Target, a GYD domain-containing protein: MLFMSLLSPKGKGREAIDYLKRLKAPKGITIHDVYVTIGRYDGVVVFEAPTPKTAMSFVVDVGIKTGYLIETLSAVPAKEV

Starting antibody Fv: VH: QVQLQQSGAELARPGASVKLSCKASGYTFTNHSISWVKQRTGQGLEWIGENALQRGKAYHNEKFRGKATLTADKSSSTAYVQLSSLTSEDSAVYFCARLYDDDDPAYWGQGTLVTVSA VL: DVLMTQTPLSLPVSLGDQASISCRSSQSLQDYNGNNNLEWYLQKPGQSPKLLIYKASNRYSGVPDRFSGSGSGTDFTLKISRVEAEDLGVYYCFQNFLLPLTFGGGTKLEIK

Here is the predicted structure of the unmutated complex.
């Protein structure tokens, strides 16, 4: 299942960015892309997980380590709908 | 049993380049980053950079920009650092390491001595 | 860059003494989880560095309990309760948190 996590700017920028640069996928997670963004959000993580539970565990860990508030979307490629 | 086996000592002339290798075994090579650390004789440790193999990215300490280039060959489970335009300041022991990261243990290679002399 | 300042540079001891090594960082090493991302290494002559302490206070696997780490934020201490001959060498603090990763300058633990 494909997910997109949007990171709200409540976190500390430098340390969170350095963490995202070094972000490692735990077991069961495949990270496709990590973006540092300008605007409402400071970053976006695009990843796959086998279940919503596995996705949630990963997202919680990232939020704890970065201090970001994270909005997570489940997604499918537009061509598949 | 995780191992990082580094290539043998290098003797080089000023202005040359050398490429040091670090062969990983006992784990899935692409699941962990490999860092490189420099130590001149009787001096401290300096972090050169890391190859984030899961994401195919390398991050360099800016001090080593243009001096050190980090690469890897996934098919041989080997990380590399290439040192260019060698000077006597590059004479050092170079370590590769899989640094501690949450429940992942740390492992260090044995080091490779590079000697640059005229 | 995070500057890591170790004191003392040289620490002469007698076997059985207590030893204490200080490391100060120019920026906080505490993450949002409350972990202090500071490590201690020992390097003996001709060897690669060996991890002793991670996250400021946790002993790495196989490290004797005479080693203890403490501190938070920017101030950290490594203590050895009873120095043994195998403890001699150079100790480095290391921050594994902010890029570029940085080591302290080292503290040589040696016999008086």

The site centred on a charged helix of the target (Glu15, Asp18, Lys21, Arg22) and the loop after it (Lys24, Ala25), extending to strand residue Val34 and a second helix bearing Ile64 and Lys65. Binder residues are marked HC (heavy chain) or LC (light chain) and numbered sequentially along each chain; unmarked residues are the target's. All structures and binding outcomes were computed rather than measured.

In this model, HC Tyr59Asp + LC Gln30Tyr appeared to leave the antibody far worse at binding than the starting design, the first incumbent. HC Tyr59 had lain against Lys21 and hydrogen-bonded to its backbone, whereas LC Gln30 had only grazed Glu15. The mutant could not be placed reliably, so loss of the tyrosine contacts was only a plausible cause.

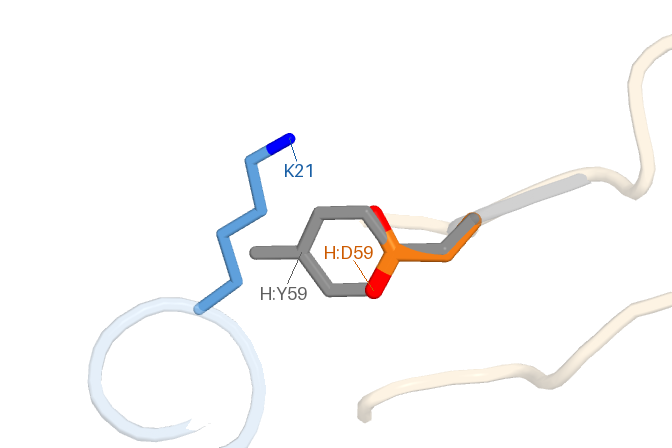
HC Tyr59Asp near Lys21, overlaid on the incumbent's pose, with the old side chain gray, the new one orange and the target blue. The close-ups each come from a single predicted structure, whose polar contacts are dashed; the text follows the consensus of the predictions, so the two can differ.

Once HC Tyr59Arg alone was in the sequence, predicted affinity was far lower than the incumbent's, and no credible binding mode emerged. With both charges faring badly here, the position probably depended on the neutral aromatic side chain against Lys21.

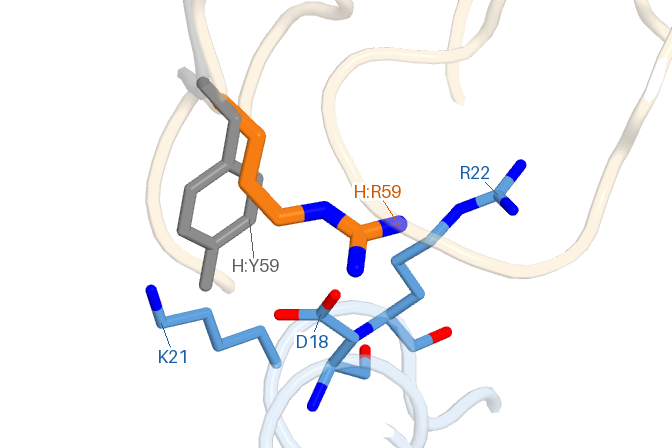
HC Tyr59Arg overlaid on the incumbent's pose, with Asp18, Lys21 and Arg22.

LC Asn33Asp + LC Asn96Gln gave what was predicted to be a better binder, which became the incumbent. LC residue 33 still rested on Ile64 and LC residue 96 still hydrogen-bonded to Arg22, while HC Arg55 gained contact with Ile31. An aspartate may have suited nearby Lys65, or the longer amide may have reached Arg22 more easily, but neither mutation was tested alone.

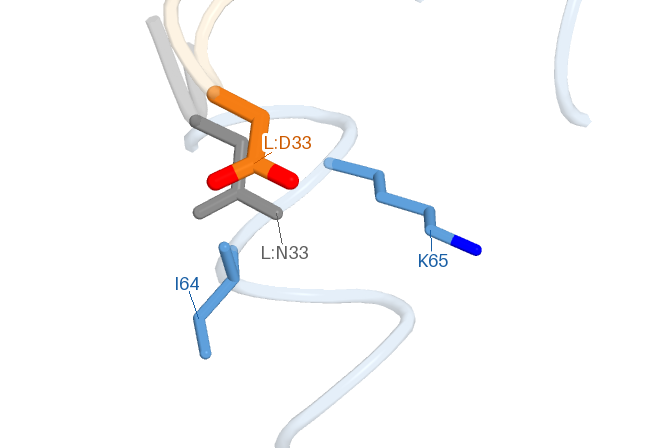
LC Asn33Asp with Ile64 and Lys65.

The HC Glu50Ala + HC Asp104Asn + LC Tyr32Ile + LC Leu99His mutant, set against the incumbent, was modelled as a far weaker binder. It removed the acids that had paired with Arg22 and Lys24, the ring lying on Thr66 and Gly67, and the leucine nestled among Asp18, Lys21 and Arg22. No dependable complex was obtained, and the losses could not be separated.

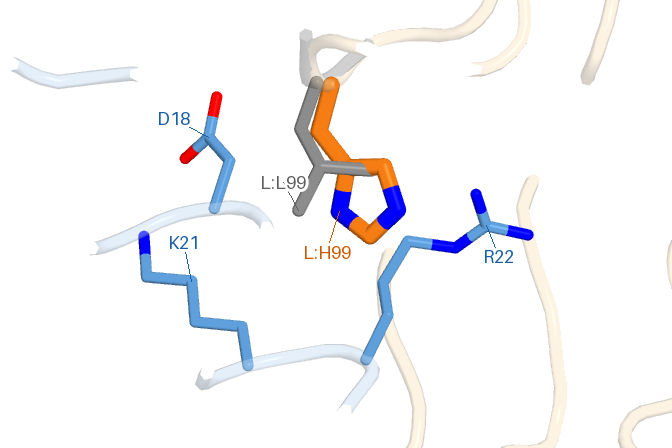
LC Leu99His overlaid on the incumbent's pose, with Asp18, Lys21 and Arg22.

HC Ala52Ile was flagged as a predicted affinity gain and was carried forward. The alanine had made no consistent contact, but the isoleucine reached Arg22 and Lys24, probably filling space beside their aliphatic stems. Lys24 exchanged its salt bridge with HC Asp104 for one with HC Glu50 and met HC Ser33. HC Arg55 gained a hydrogen bond to the Leu23 backbone, while HC Gln54 lost its bond to Ala25.

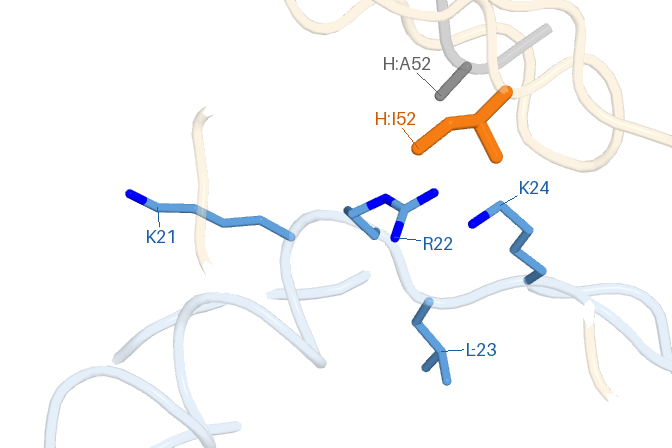
HC Ala52Ile with Lys21, Arg22, Leu23 and Lys24.

HC Gly56Asp kept computed binding about steady, and the incumbent stood. Neither residue engaged the target consistently, so the added charge apparently found no partner.

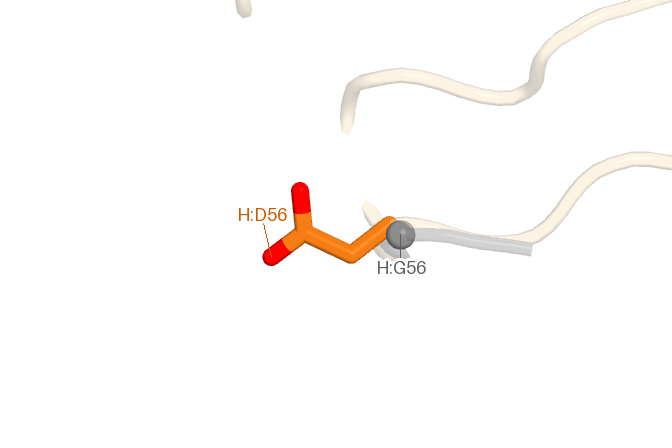
HC Gly56Asp, with no target residue close enough to draw.

In the model, HC Ala106Ser left the antibody no better or worse at binding, and it was not retained. Although in CDR-H3, this position made no stable target contact with or without the hydroxyl.

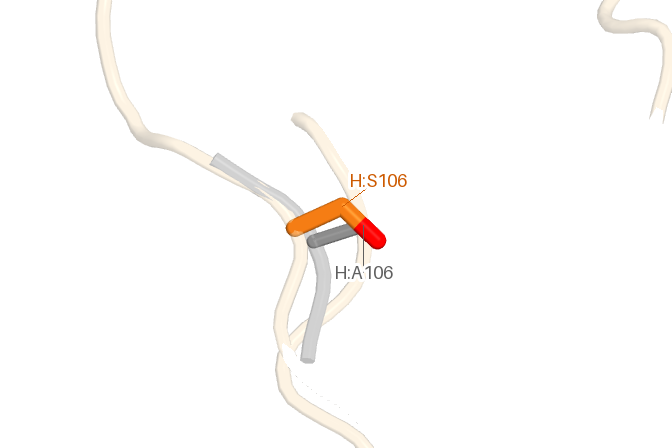
HC Ala106Ser, with no target residue within drawing range.

With HC Glu50Gln + HC Gln54Leu + LC Leu99Phe + LC Leu101Ile in the sequence, expected affinity was far lower than the incumbent's. The mutations neutralised the partner of Arg22 and Lys24, removed the amide beside Lys24 and Ala25, and reshaped both leucines touching Arg22. Lost charge pairing or crowding at the helix could have been responsible, but the mutant's placement was too uncertain to tell.

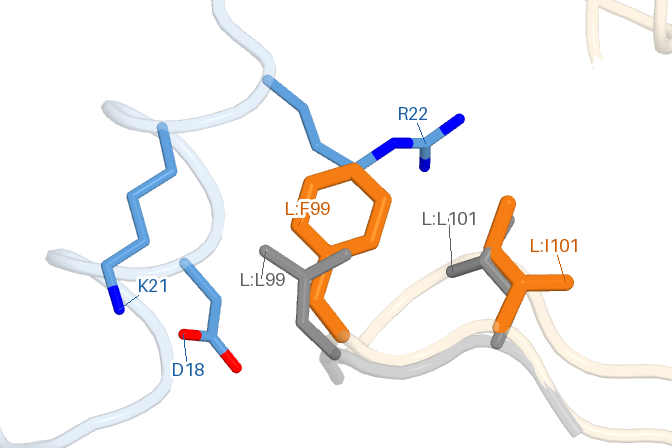
LC Leu99Phe and LC Leu101Ile overlaid on the incumbent's pose, with Asp18, Lys21 and Arg22.

HC Arg55Pro + HC Asp101Glu + LC Tyr32Leu + LC Asp33Tyr made a predicted poorer binder than the incumbent. Proline, which cannot donate hydrogen bonds, kept contact with Ile31 but lost Val34 and the arginine's bonds to the Lys21 and Leu23 backbone. LC Leu32 only brushed Thr66 and Gly67, where the tyrosine had packed. These losses apparently outweighed gains that included a salt bridge from HC Glu101 to Lys24 and a hydrogen bond from LC Tyr33 to the Ile64 backbone.

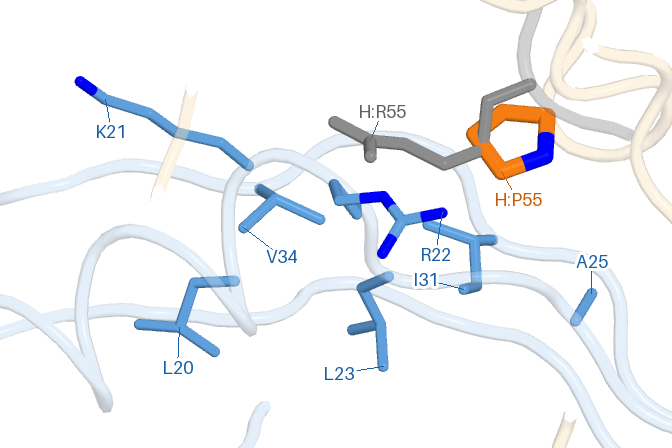
HC Arg55Pro with target residues including Lys21, Leu23, Ile31 and Val34.

The HC Glu50Tyr + HC Ile52Glu + LC Gln96Glu + LC Phe97Arg mutant was computed to bind far more weakly than the incumbent. It replaced both the acid and the isoleucine that had met Arg22 and Lys24, the glutamine bonded to Arg22 through side chain and backbone, and the ring against Glu15. The new charges looked complementary to the site, yet no convincing complex formed, suggesting that they could not substitute for the existing fit.

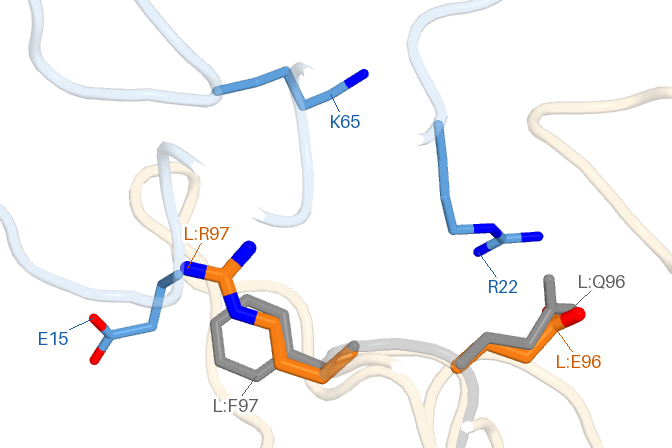
LC Phe97Arg and LC Gln96Glu overlaid on the incumbent's pose, with Glu15, Arg22 and Lys65.

LC Asn35Asp registered as roughly neutral for predicted affinity and was not kept. Neither the amide nor the similarly sized acid made lasting contact with the target from this part of CDR-L1.

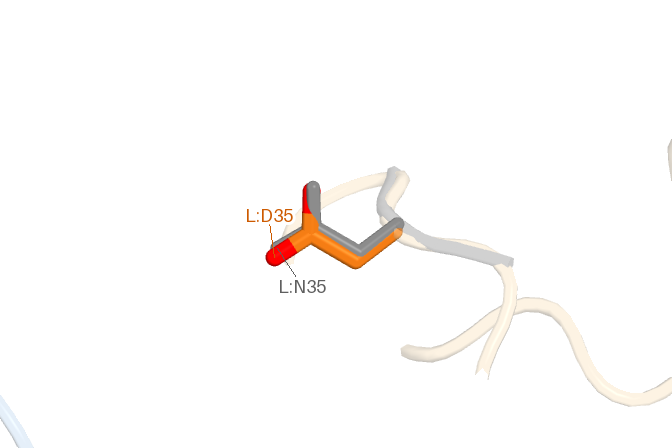
LC Asn35Asp, with no target residue near enough to show.

HC Arg55Lys sharply lowered modelled binding relative to the incumbent. Lysine preserved the charge and hydrogen-bonded to the backbone of Leu20, Lys21 and Leu23, but no longer lay against Ile31 and Val34. Lys24 also left HC Glu50 and HC Ser33 for HC Asp101. Charge and backbone bonding thus seemed insufficient without the broad surface that arginine presented to the strand residues.

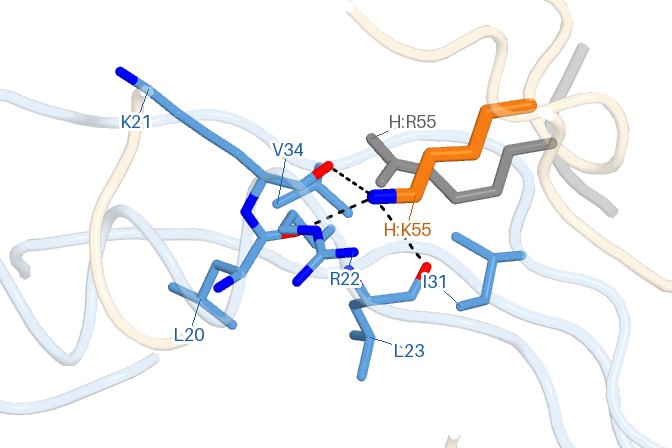
HC Arg55Lys with Leu20 to Leu23, Ile31 and Val34.

In this model, HC Arg55Tyr appeared to leave the antibody worse at binding than the incumbent. The tyrosine retained Ile31, Val34 and the bond to the Leu23 backbone, but lost that to Lys21, and the LC Gln96 backbone released Arg22. The milder setback than with lysine suggested that packing on the strands mattered, and that arginine best combined it with backbone bonding.

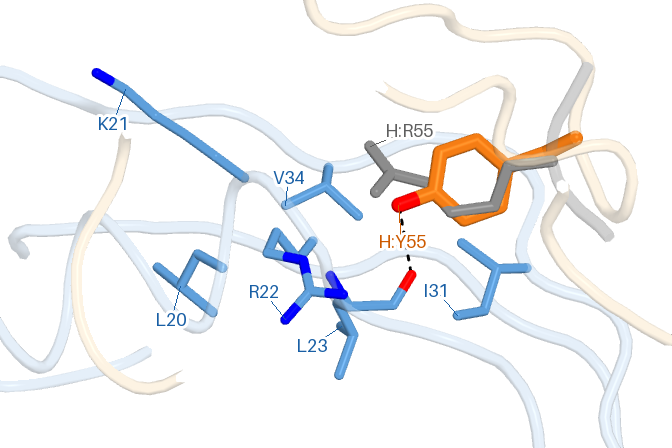
HC Arg55Tyr with Leu20 to Leu23, Ile31 and Val34.

Once HC Ser33Gly + HC Glu50Tyr + HC Asp102Pro + LC Tyr32Leu were introduced, predicted affinity fell far below the incumbent's. The mutant lacked the acids that had bridged to Arg22, Lys24 and Lys65, the serine against Lys24, and the ring over Thr66 and Gly67. It had no well-defined position on the target; lost charge pairing was a reasonable but unisolated explanation.

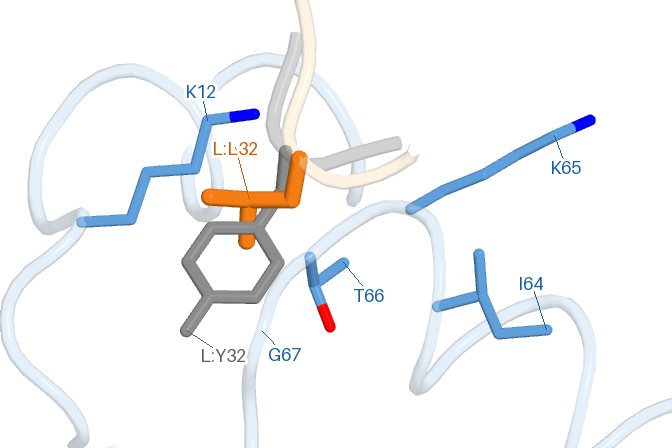
LC Tyr32Leu with Lys12 and Ile64 to Gly67.

HC Glu50Asp + LC Leu98His yielded what was expected to be a far poorer binder than the incumbent. The shorter acid held Arg22 but not Lys24, and the histidine touched Glu15 but not Arg14. Backbone hydrogen bonds from LC Gln96 to Arg22 and from LC Leu99 to Arg14 also disappeared. Reach may therefore have mattered alongside charge at HC position 50, although the histidine could equally have been at fault.

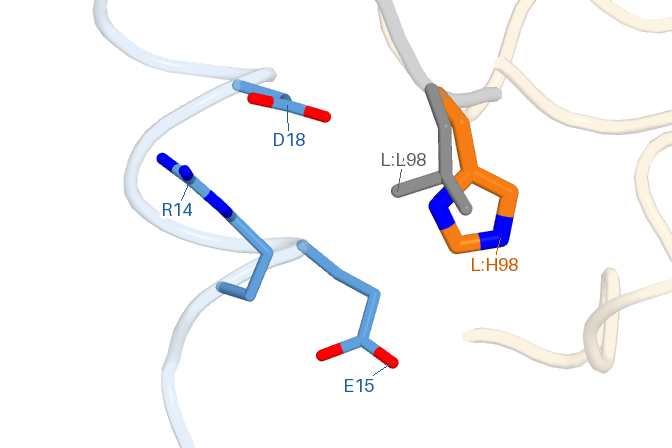
LC Leu98His with Arg14, Glu15 and Asp18.

The HC Asn31Asp + HC Lys57Thr + LC Asn37Leu + LC Phe97Leu mutant, set against the incumbent, was a stronger predicted binder and replaced it. LC Leu97 lay against Glu15 as the phenylalanine had, the other mutated positions made no consistent contact before or after, and the LC Gln96 backbone bond to Arg22 was lost. The contacts did not explain the gain, though a more negative antibody may have suited this largely basic site.

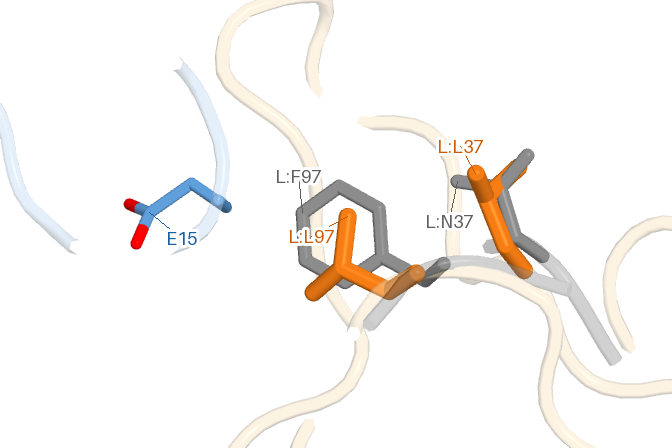
LC Phe97Leu and LC Asn37Leu with Glu15.

That mutant was the best design overall: VH: QVQLQQSGAELARPGASVKLSCKASGYTFTDHSISWVKQRTGQGLEWIGENILQRGTAYHNEKFRGKATLTADKSSSTAYVQLSSLTSEDSAVYFCARLYDDDDPAYWGQGTLVTVSA VL: DVLMTQTPLSLPVSLGDQASISCRSSQSLQDYDGNNLLEWYLQKPGQSPKLLIYKASNRYSGVPDRFSGSGSGTDFTLKISRVEAEDLGVYYCFQQLLLPLTFGGGTKLEIK

It carried HC Asn31Asp + HC Ala52Ile + HC Lys57Thr + LC Asn33Asp + LC Asn37Leu + LC Asn96Gln + LC Phe97Leu. It was predicted to bind far better than the starting design, with moderate confidence in the modelled interface.

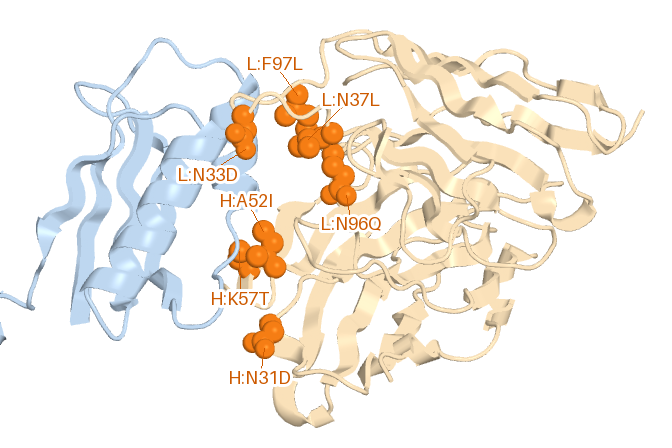
The final complex, with the target pale blue, the antibody pale orange and side chains differing from the start as orange spheres.

Overall, the predictions favored a binder that met Arg22 and Lys24 with both negative charge and nonpolar surface. Glutamate at HC 50 paired with both, isoleucine at HC 52 and leucines at LC 99 and LC 101 packed around Arg22, and glutamine at LC 96 hydrogen-bonded to it. Single mutations supported isoleucine over alanine at HC 52, tyrosine at HC 59, and arginine at HC 55, which joined backbone bonding to packing on Ile31 and Val34. Evidence for the other positions came only from combined mutations. At the edges, the preferred design had leucines at LC 97 and LC 98 by Glu15, tyrosine at LC 32 over Thr66 and Gly67, and aspartates at LC 33 and HC 102 against Ile64 and Lys65, respectively.

The predictions disfavored a charge at HC 59, replacement of HC Arg55 even by lysine, and every combination that altered HC Glu50. Single polar substitutions away from the contact surface offered no computed benefit.